# Reviewing a minibinder against FliJ

The target is FliJ, a helical protein of the bacterial flagellar export machinery.

Target sequence: MKRFRFRLEKVLDARSIAEREAQIKLGEAQQILIALEAKRDKIIEELDFLSEQQREILSNGVTAGKAMQHHRWQRELTKQLREQNDKCREAEIQVAKRRTELLQASRERQVLDRLKVKRQAEHEKLNQKEQQAILDEIGGRCRPSGSRQPDSP

The site spans two helices and the short loop joining them. The starting design, an 85-residue minibinder, meets it with its second and third helices.

Starting sequence: DLRRAVRRLRRLLRLIERAQAKNPRAAFAVFRRFNRFADKVFPELDFESAGGGNGAALNRLLRAALRQYFRAFRIFRRLLRRARR

In silico complex, binder last:
């Protein structure tokens, strides 16, 4: 029985490495996005806290100074939120780019993987055909009468 | 003129209220305009308070500006919560 050897094995290996590298880059982009989203959520929580302080400010002898202080804090958080949303949007674009690259690398590896499976199946059929021919030659000497004539070609 | 400035804040609040149901992105944009104008209104109110002017009239303007400001901020925060869902 001959051992199977896939002639494009080095190309398949290279495509498997490229697919792995694309997976790693996607994971790195996803971690960046997750960290940016967590920072955005914290800014929103601070804005929620400012909203809860609203009643206290209106009921405790309102001054223009207290109003300015609340407005400056809200203004700063709103600016930070806008900037953080922009960072999240840019990171989402990078995640989408890395997903497309991974999909392409995976498709290229799968083409060769399917070819290898096809060649393995063809190799196994050839081995089975050789084994059956050997068994037919042995068994044909033991079978009841019947002339056996070789085919022309 | 502070009186005119407080009326402008009210006008911007009305624009926010109209936009919030139909076009949240437009409401966020008007809220940014509201904030930029409020940057000028509250320091002016503070300066006039220190100057010892008509306390009752000035206090009425401060309360009006704050009511408009906190209503605008409530709408903004509600829109932020809806956007996260």

All structures and binding outcomes here come from a model, and none has been measured. Each mutant is compared with the parent sequence, meaning the best design up to that point. Swaps are always in the binder, and target residues are identified as such.

## 1. D46->S + Y69->L + R74->K

D46 rests against target A64 and M68. Y69 hydrogen-bonds to target H70 and lies against the H70 and H71 rings, while R74 grazes target Q54. This combination is predicted to impair binding, and the mutant cannot be placed reliably. Leucine cannot make the tyrosine's hydrogen bond, which may matter, but the three swaps are not separated.

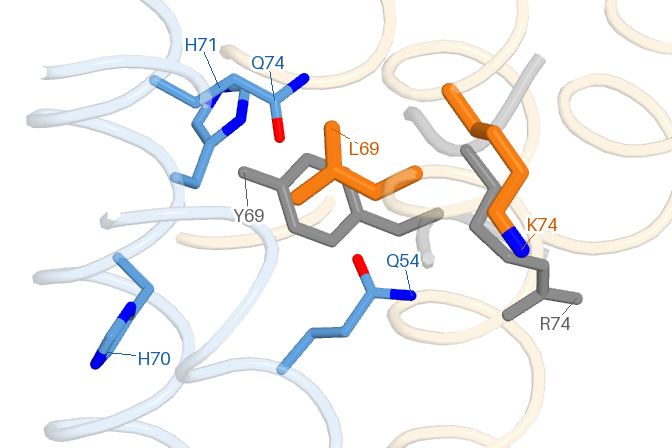
Y69->L and R74->K near target Q54, H70, H71 and Q74, with old side chains in gray, new ones in orange and target residues in blue. Only one of the repeated predictions is pictured each time, with dashes for its possible hydrogen bonds; the discussion ignores those that don't recur across predictions.

## 2. N35->S

N35 hydrogen-bonds to target Q74 and touches target H71 and R75. Predicted binding under N35->S is severely impaired, with no dependable pose. Serine is also polar, but probably too short to reach the amide's partners.

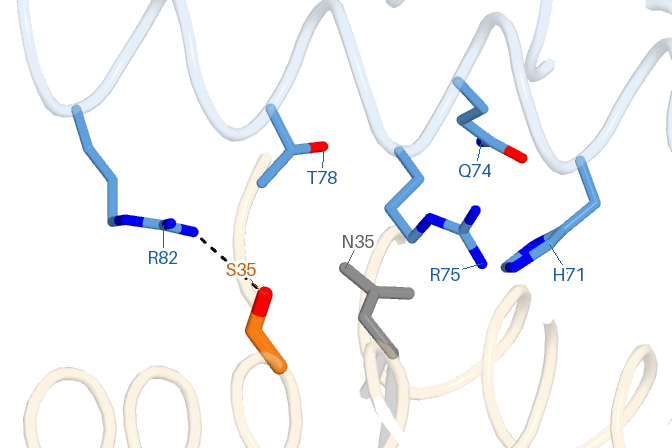
N35->S beside target H71, Q74, R75, T78 and R82.

## 3. F76->Y

F76 sits against target L47. Our model suggests that F76->Y hinders recognition of the target, and the binding mode becomes uncertain. An added hydroxyl may be awkward beside a leucine in this parent, though the contacts do not settle the cause.

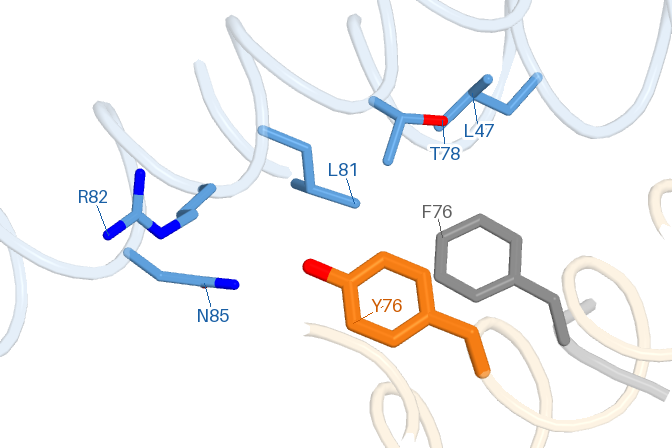
F76->Y with target L47, T78, L81, R82 and N85.

## 4. F42->R

F42 covers target A67, M68 and H71. After F42->R, the binder is predicted to bind far more loosely, and no trustworthy pose emerges. This largely nonpolar patch presumably suits a flat ring better than a charged side chain that is costly to bury.

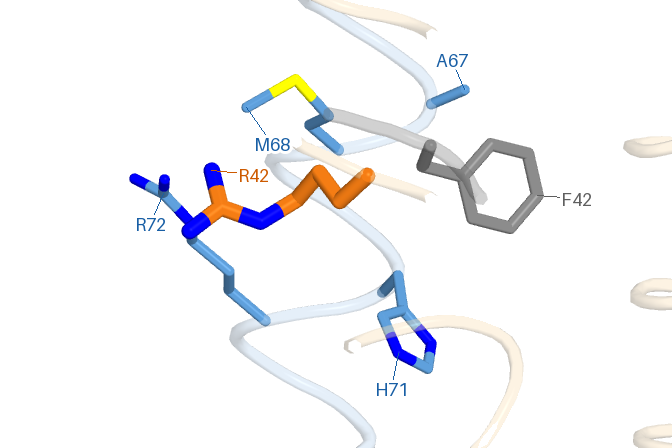
F42->R, laid onto the parent's pose, with target A67, M68, H71 and R72.

## 5. R63->I + F73->M + R74->Y

R63 brushes target L58 and V62, and R74 brushes target Q54. F73 reaches across target L47, L50, S51, H70 and Q74. Together, the swaps impair predicted binding.

The binder shifts: M73 lands on target T78, while I63 and Y74 find no lasting partner. N35 loses its hydrogen bond to target Q74, and R32 comes near the like-charged target R89. The new placement seems less favorable, but no single swap can be blamed.

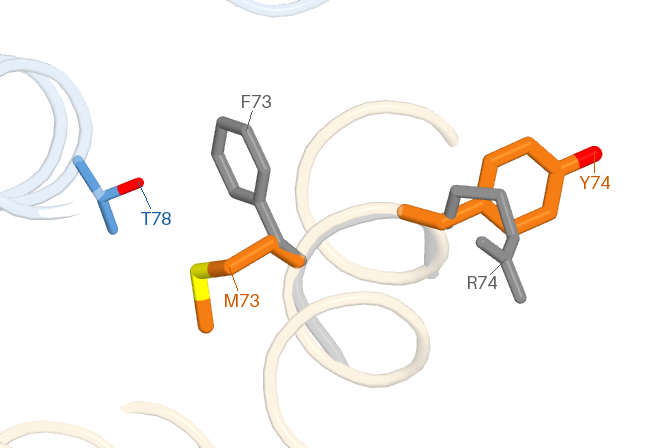
F73->M and R74->Y with target T78, the old binder laid onto the new pose.

## 6. F73->L

F73 spans both target helices, touching L47, L50, S51, H70 and Q74. Binding under F73->L is predicted to improve, and this mutant becomes the parent sequence.

L73 keeps only target S51 and Q74, and F70 trades target L58 for Q53. R74 gains a hydrogen bond to target Q54, and R81 a salt bridge to target D48. A compact, branched side chain may let the third helix settle better, so touching more residues is not necessarily an advantage.

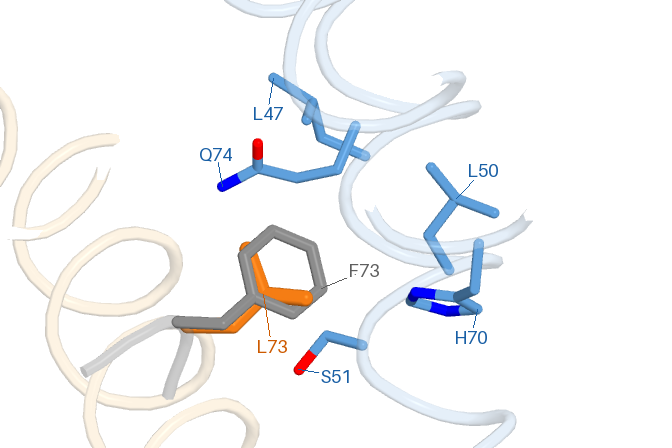
F73->L among target L47, L50, S51, H70 and Q74.

## 7. L66->F + F76->S + R77->D

L66 nestles against target L58 and A67, and F76 now only skims target L47, T78 and L81. R77 touches target D48 and forms a salt bridge with target E52. Our model suggests that these swaps greatly hinder recognition, leaving no reliable pose. Aspartate would face two acidic residues, a plausible source of repulsion, although extra bulk at 66 or lost bulk at 76 could contribute.

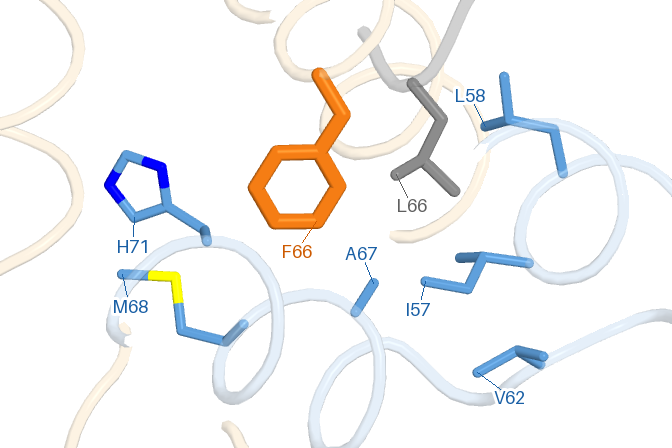
L66->F near target I57, L58, V62, A67, M68 and H71.

## 8. Y69->F + F70->I + R77->Q

Y69 hydrogen-bonds to target H70 and also touches target H71 and Q74. F70 lies on target Q53, Q54, I57 and H70, and R77 pairs with target E52. After these swaps, the binder is expected to bind much more loosely, and its placement is uncertain. A hydroxyl, an aromatic ring and a positive charge disappear together, so their separate costs are unknown.

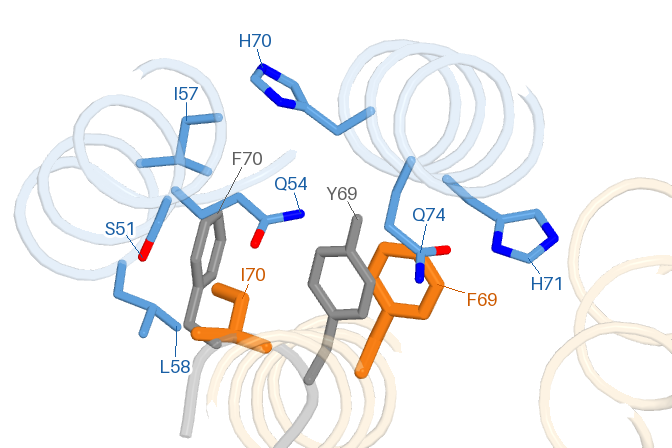
F70->I and Y69->F with target S51, Q54, I57, L58, H70, H71 and Q74.

## 9. S49->E

S49 makes only glancing contact with target A64. S49->E is predicted to impair binding sharply, with no credible pose. So light a contact does not explain the result. One possibility is that a longer, acidic side chain is unwelcome so near binder D46.

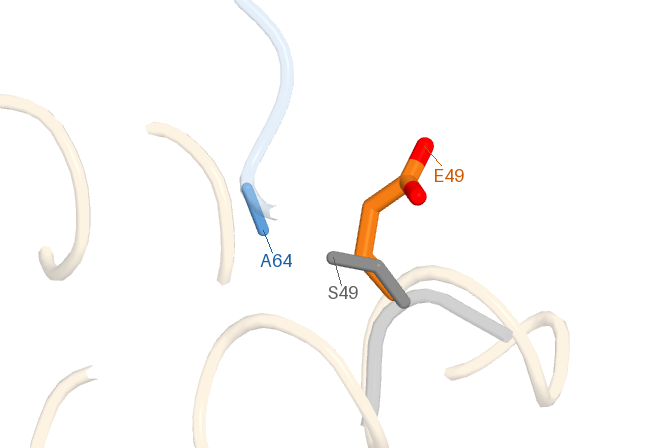
S49->E, laid onto the parent's pose, beside target A64.

## 10. A26->R + D46->A + R77->L

A26 has no stable contact with the target. D46 touches target A64 and M68 and hydrogen-bonds to the backbone of target G65. R77 lies on target D48 and pairs with target E52. Predicted binding under this combination is improved, and all three swaps enter the parent sequence.

R26 stays clear of the target, A46 rests on target A64, and L77 meets target L47 and D48. Y69 adds a hydrogen bond to the backbone of target H70, and F76 settles on target L81. Nonpolar packing may outweigh the lost polar bonds, but the credit belongs to the set.

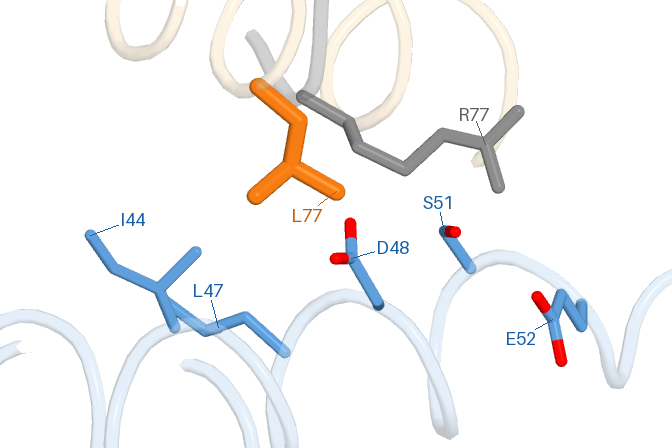
R77->L with target I44, L47, D48, S51 and E52.

## 11. F42->L + A46->L + L73->W

F42 covers target A67, M68 and H71, A46 touches target A64, and L73 sits against target L50, S51 and Q74. Our model suggests that the trio strongly hinders recognition, and it finds no convincing pose. Tryptophan may crowd a place that suits leucine, though losing the ring at 42 or enlarging 46 could also be responsible.

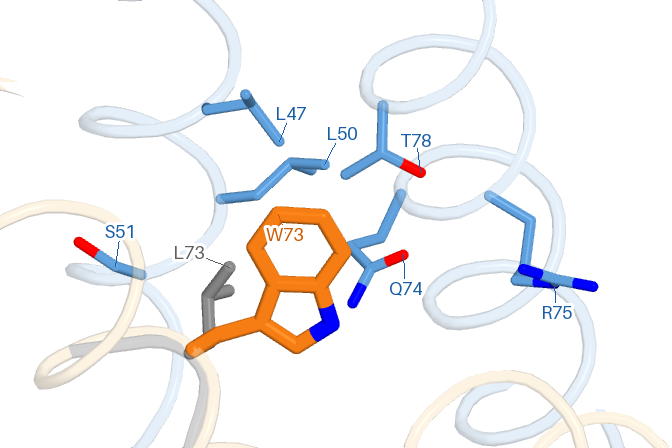
L73->W, laid onto the parent's pose, with target L47, L50, S51, Q74, R75 and T78.

## 12. L62->Q + Y69->R + F76->Y

L62 lies along target V62, T63 and A64. Y69 hydrogen-bonds to both the side chain and backbone of target H70, and F76 touches target L81. After these swaps, the binder is predicted to bind more loosely.

Q62 makes only faint contact, while Y76 stays on target L81. R69 leaves target H70 to hydrogen-bond with target H71 and Q74, and N35 loses its own bond to Q74. Competition from the arginine and poorer packing at 62 are both plausible causes.

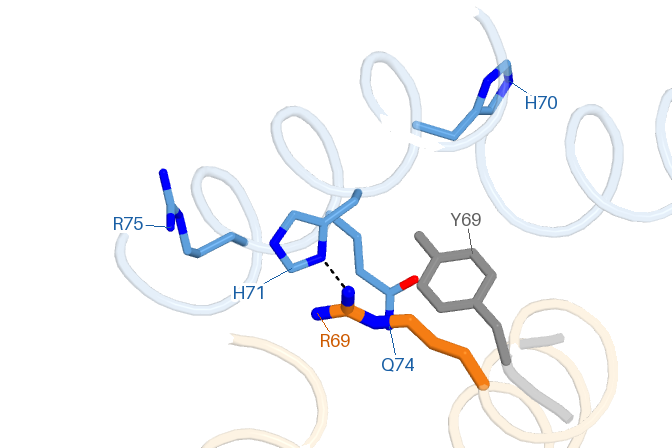
Y69->R with target H70, H71, Q74 and R75.

## 13. F42->M + L73->F + F76->M

F42 rests on target A67, M68 and H71, L73 on target L50, S51 and Q74, and F76 on target L81. This set is predicted to impair binding severely.

M42 keeps the same neighbors, F73 regains its broad footprint, and M76 only grazes target T78. Y69 loses its bond to the backbone of target H70 but gains bonds to target H71 and Q74. The result fits the earlier preference for leucine at 73, although either methionine may add to the loss.

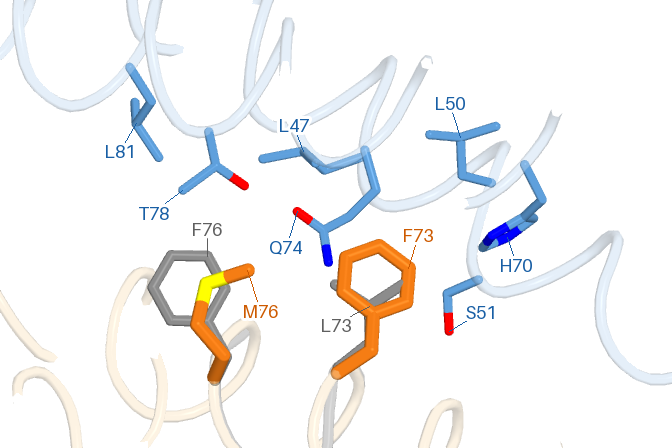
L73->F and F76->M with target L47, L50, S51, H70, Q74, T78 and L81.

## 14. D39->A

D39 hydrogen-bonds to target H71 and forms a salt bridge with target R75. Binding under D39->A is predicted to improve, and the swap is carried into the parent sequence.

A39 simply leans on target R75. N35 picks up hydrogen bonding to target H71 and L66 reaches target I57, while Y69 gives up its bond to the backbone of target H70. The aspartate may have cost more to strip of water than its bonds repaid, and alanine also favors a helix.

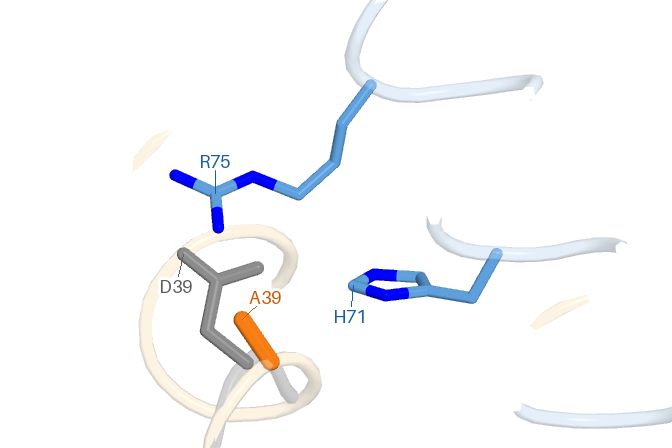
D39->A beside target H71 and R75.

## 15. F76->Y

F76 now rests on target L81. Our model suggests that F76->Y leaves recognition essentially unaffected, so the parent sequence stays. Y76 lies against target T78 instead. The same swap lowered predicted binding in the starting design, where F76 faced target L47, so its cost appears to depend on the surrounding sequence.

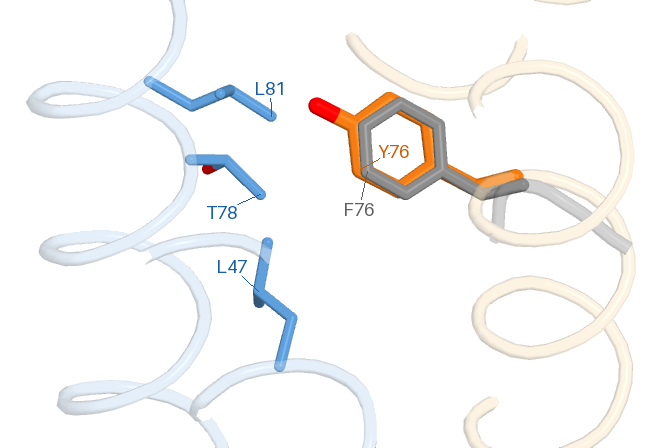
F76->Y with target L47, T78 and L81.

## 16. N35->E

N35 hydrogen-bonds to target H71 and Q74. After N35->E, the binder is expected to bind far more loosely.

E35 lies against target R75 and T78 and forms a salt bridge with target R82. The asparagine's hydrogen bonds are gone, and A38 loses touch with target H71. Taken with the serine mutant, this suggests that the position needs the length and hydrogen-bonding pattern of asparagine.

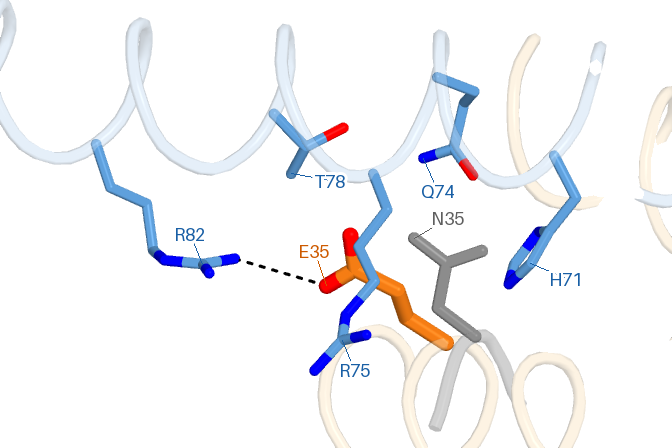
N35->E with target H71, Q74, R75, T78 and R82.

## 17. L80->Q

L80 touches target L81. L80->Q hardly moves predicted binding and is not kept. Q80 retains that contact and adds a hydrogen bond to target N85. At this edge of the interface, the new bond may just offset the loss of nonpolar surface.

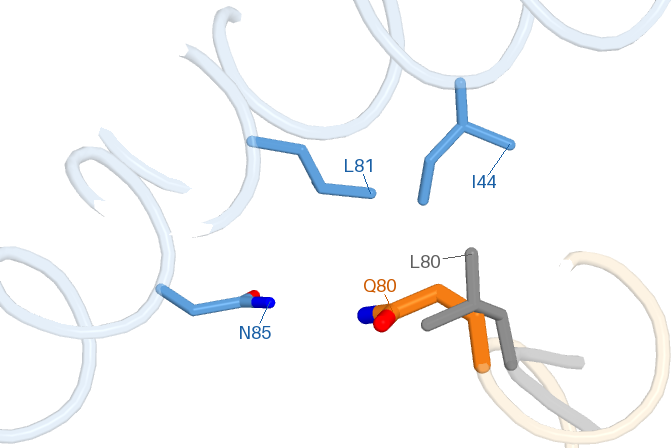
L80->Q with target I44, L81 and N85.

## 18. F70->H

F70 lies against target S51, Q53, Q54, I57 and H70. Predicted binding under F70->H is heavily impaired, and no reliable pose remains. Histidine is smaller and more polar, so it probably fills this space poorly. The earlier isoleucine mutant is consistent with a need for the phenyl ring, though it carried other swaps.

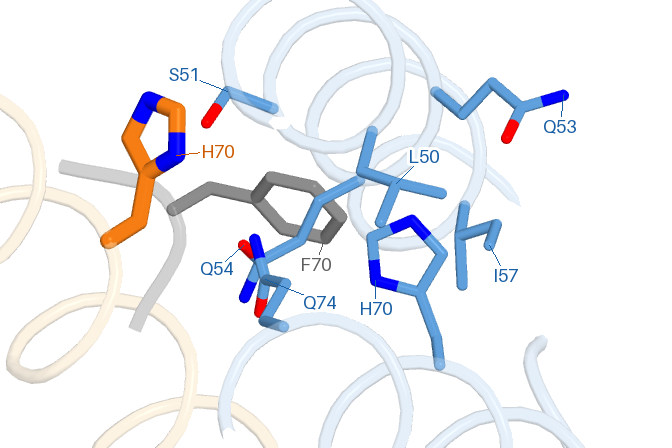
F70->H among target L50, S51, Q53, Q54, I57, H70 and Q74.

## What FliJ wants from a binder

The best design overall is mutant 14, which differs from the start by A26->R + D39->A + D46->A + F73->L + R77->L. It is predicted to bind far better than the starting design, and its interface is modelled with confidence.

Final sequence: DLRRAVRRLRRLLRLIERAQAKNPRRAFAVFRRFNRFAAKVFPELAFESAGGGNGAALNRLLRAALRQYFRALRIFLRLLRRARR

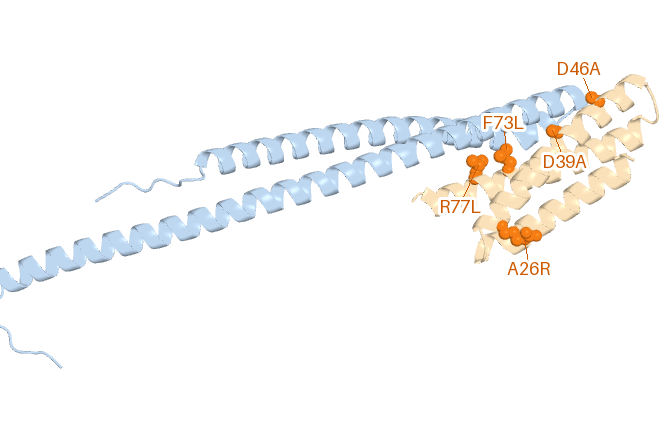
The final complex, with the target in pale blue, the binder in pale orange and side chains that differ from the start as orange spheres.

The predictions favor a polar center built around target H70, H71 and Q74. Binder position 35 prefers asparagine, bonding to H71 and Q74. Tyrosine at 69 engages H70, though it is only ever replaced alongside other swaps.

On either side, they favor phenylalanine: at 42 over target A67, M68 and H71, and at 70 against target Q54, I57 and H70. Leucine suits 73, and alanine suits 39. A46 and L77 belong to a favorable combination but are not tested alone. Binder L62 and L66 supply nonpolar packing at the target's loop end, while R74 and R81 pair with target Q54 and D48. Positions 76 and 80 have some latitude, accepting tyrosine and glutamine respectively in the final design.

The predictions argue against serine or glutamate at 35, arginine at 42, glutamate at 49, histidine at 70 and large aromatics at 73. An acid at 77, facing target D48 and E52, is also suspect. A salt bridge alone is a poor guide here: predicted binding improves when D39 gives one up and falls steeply when E35 gains one.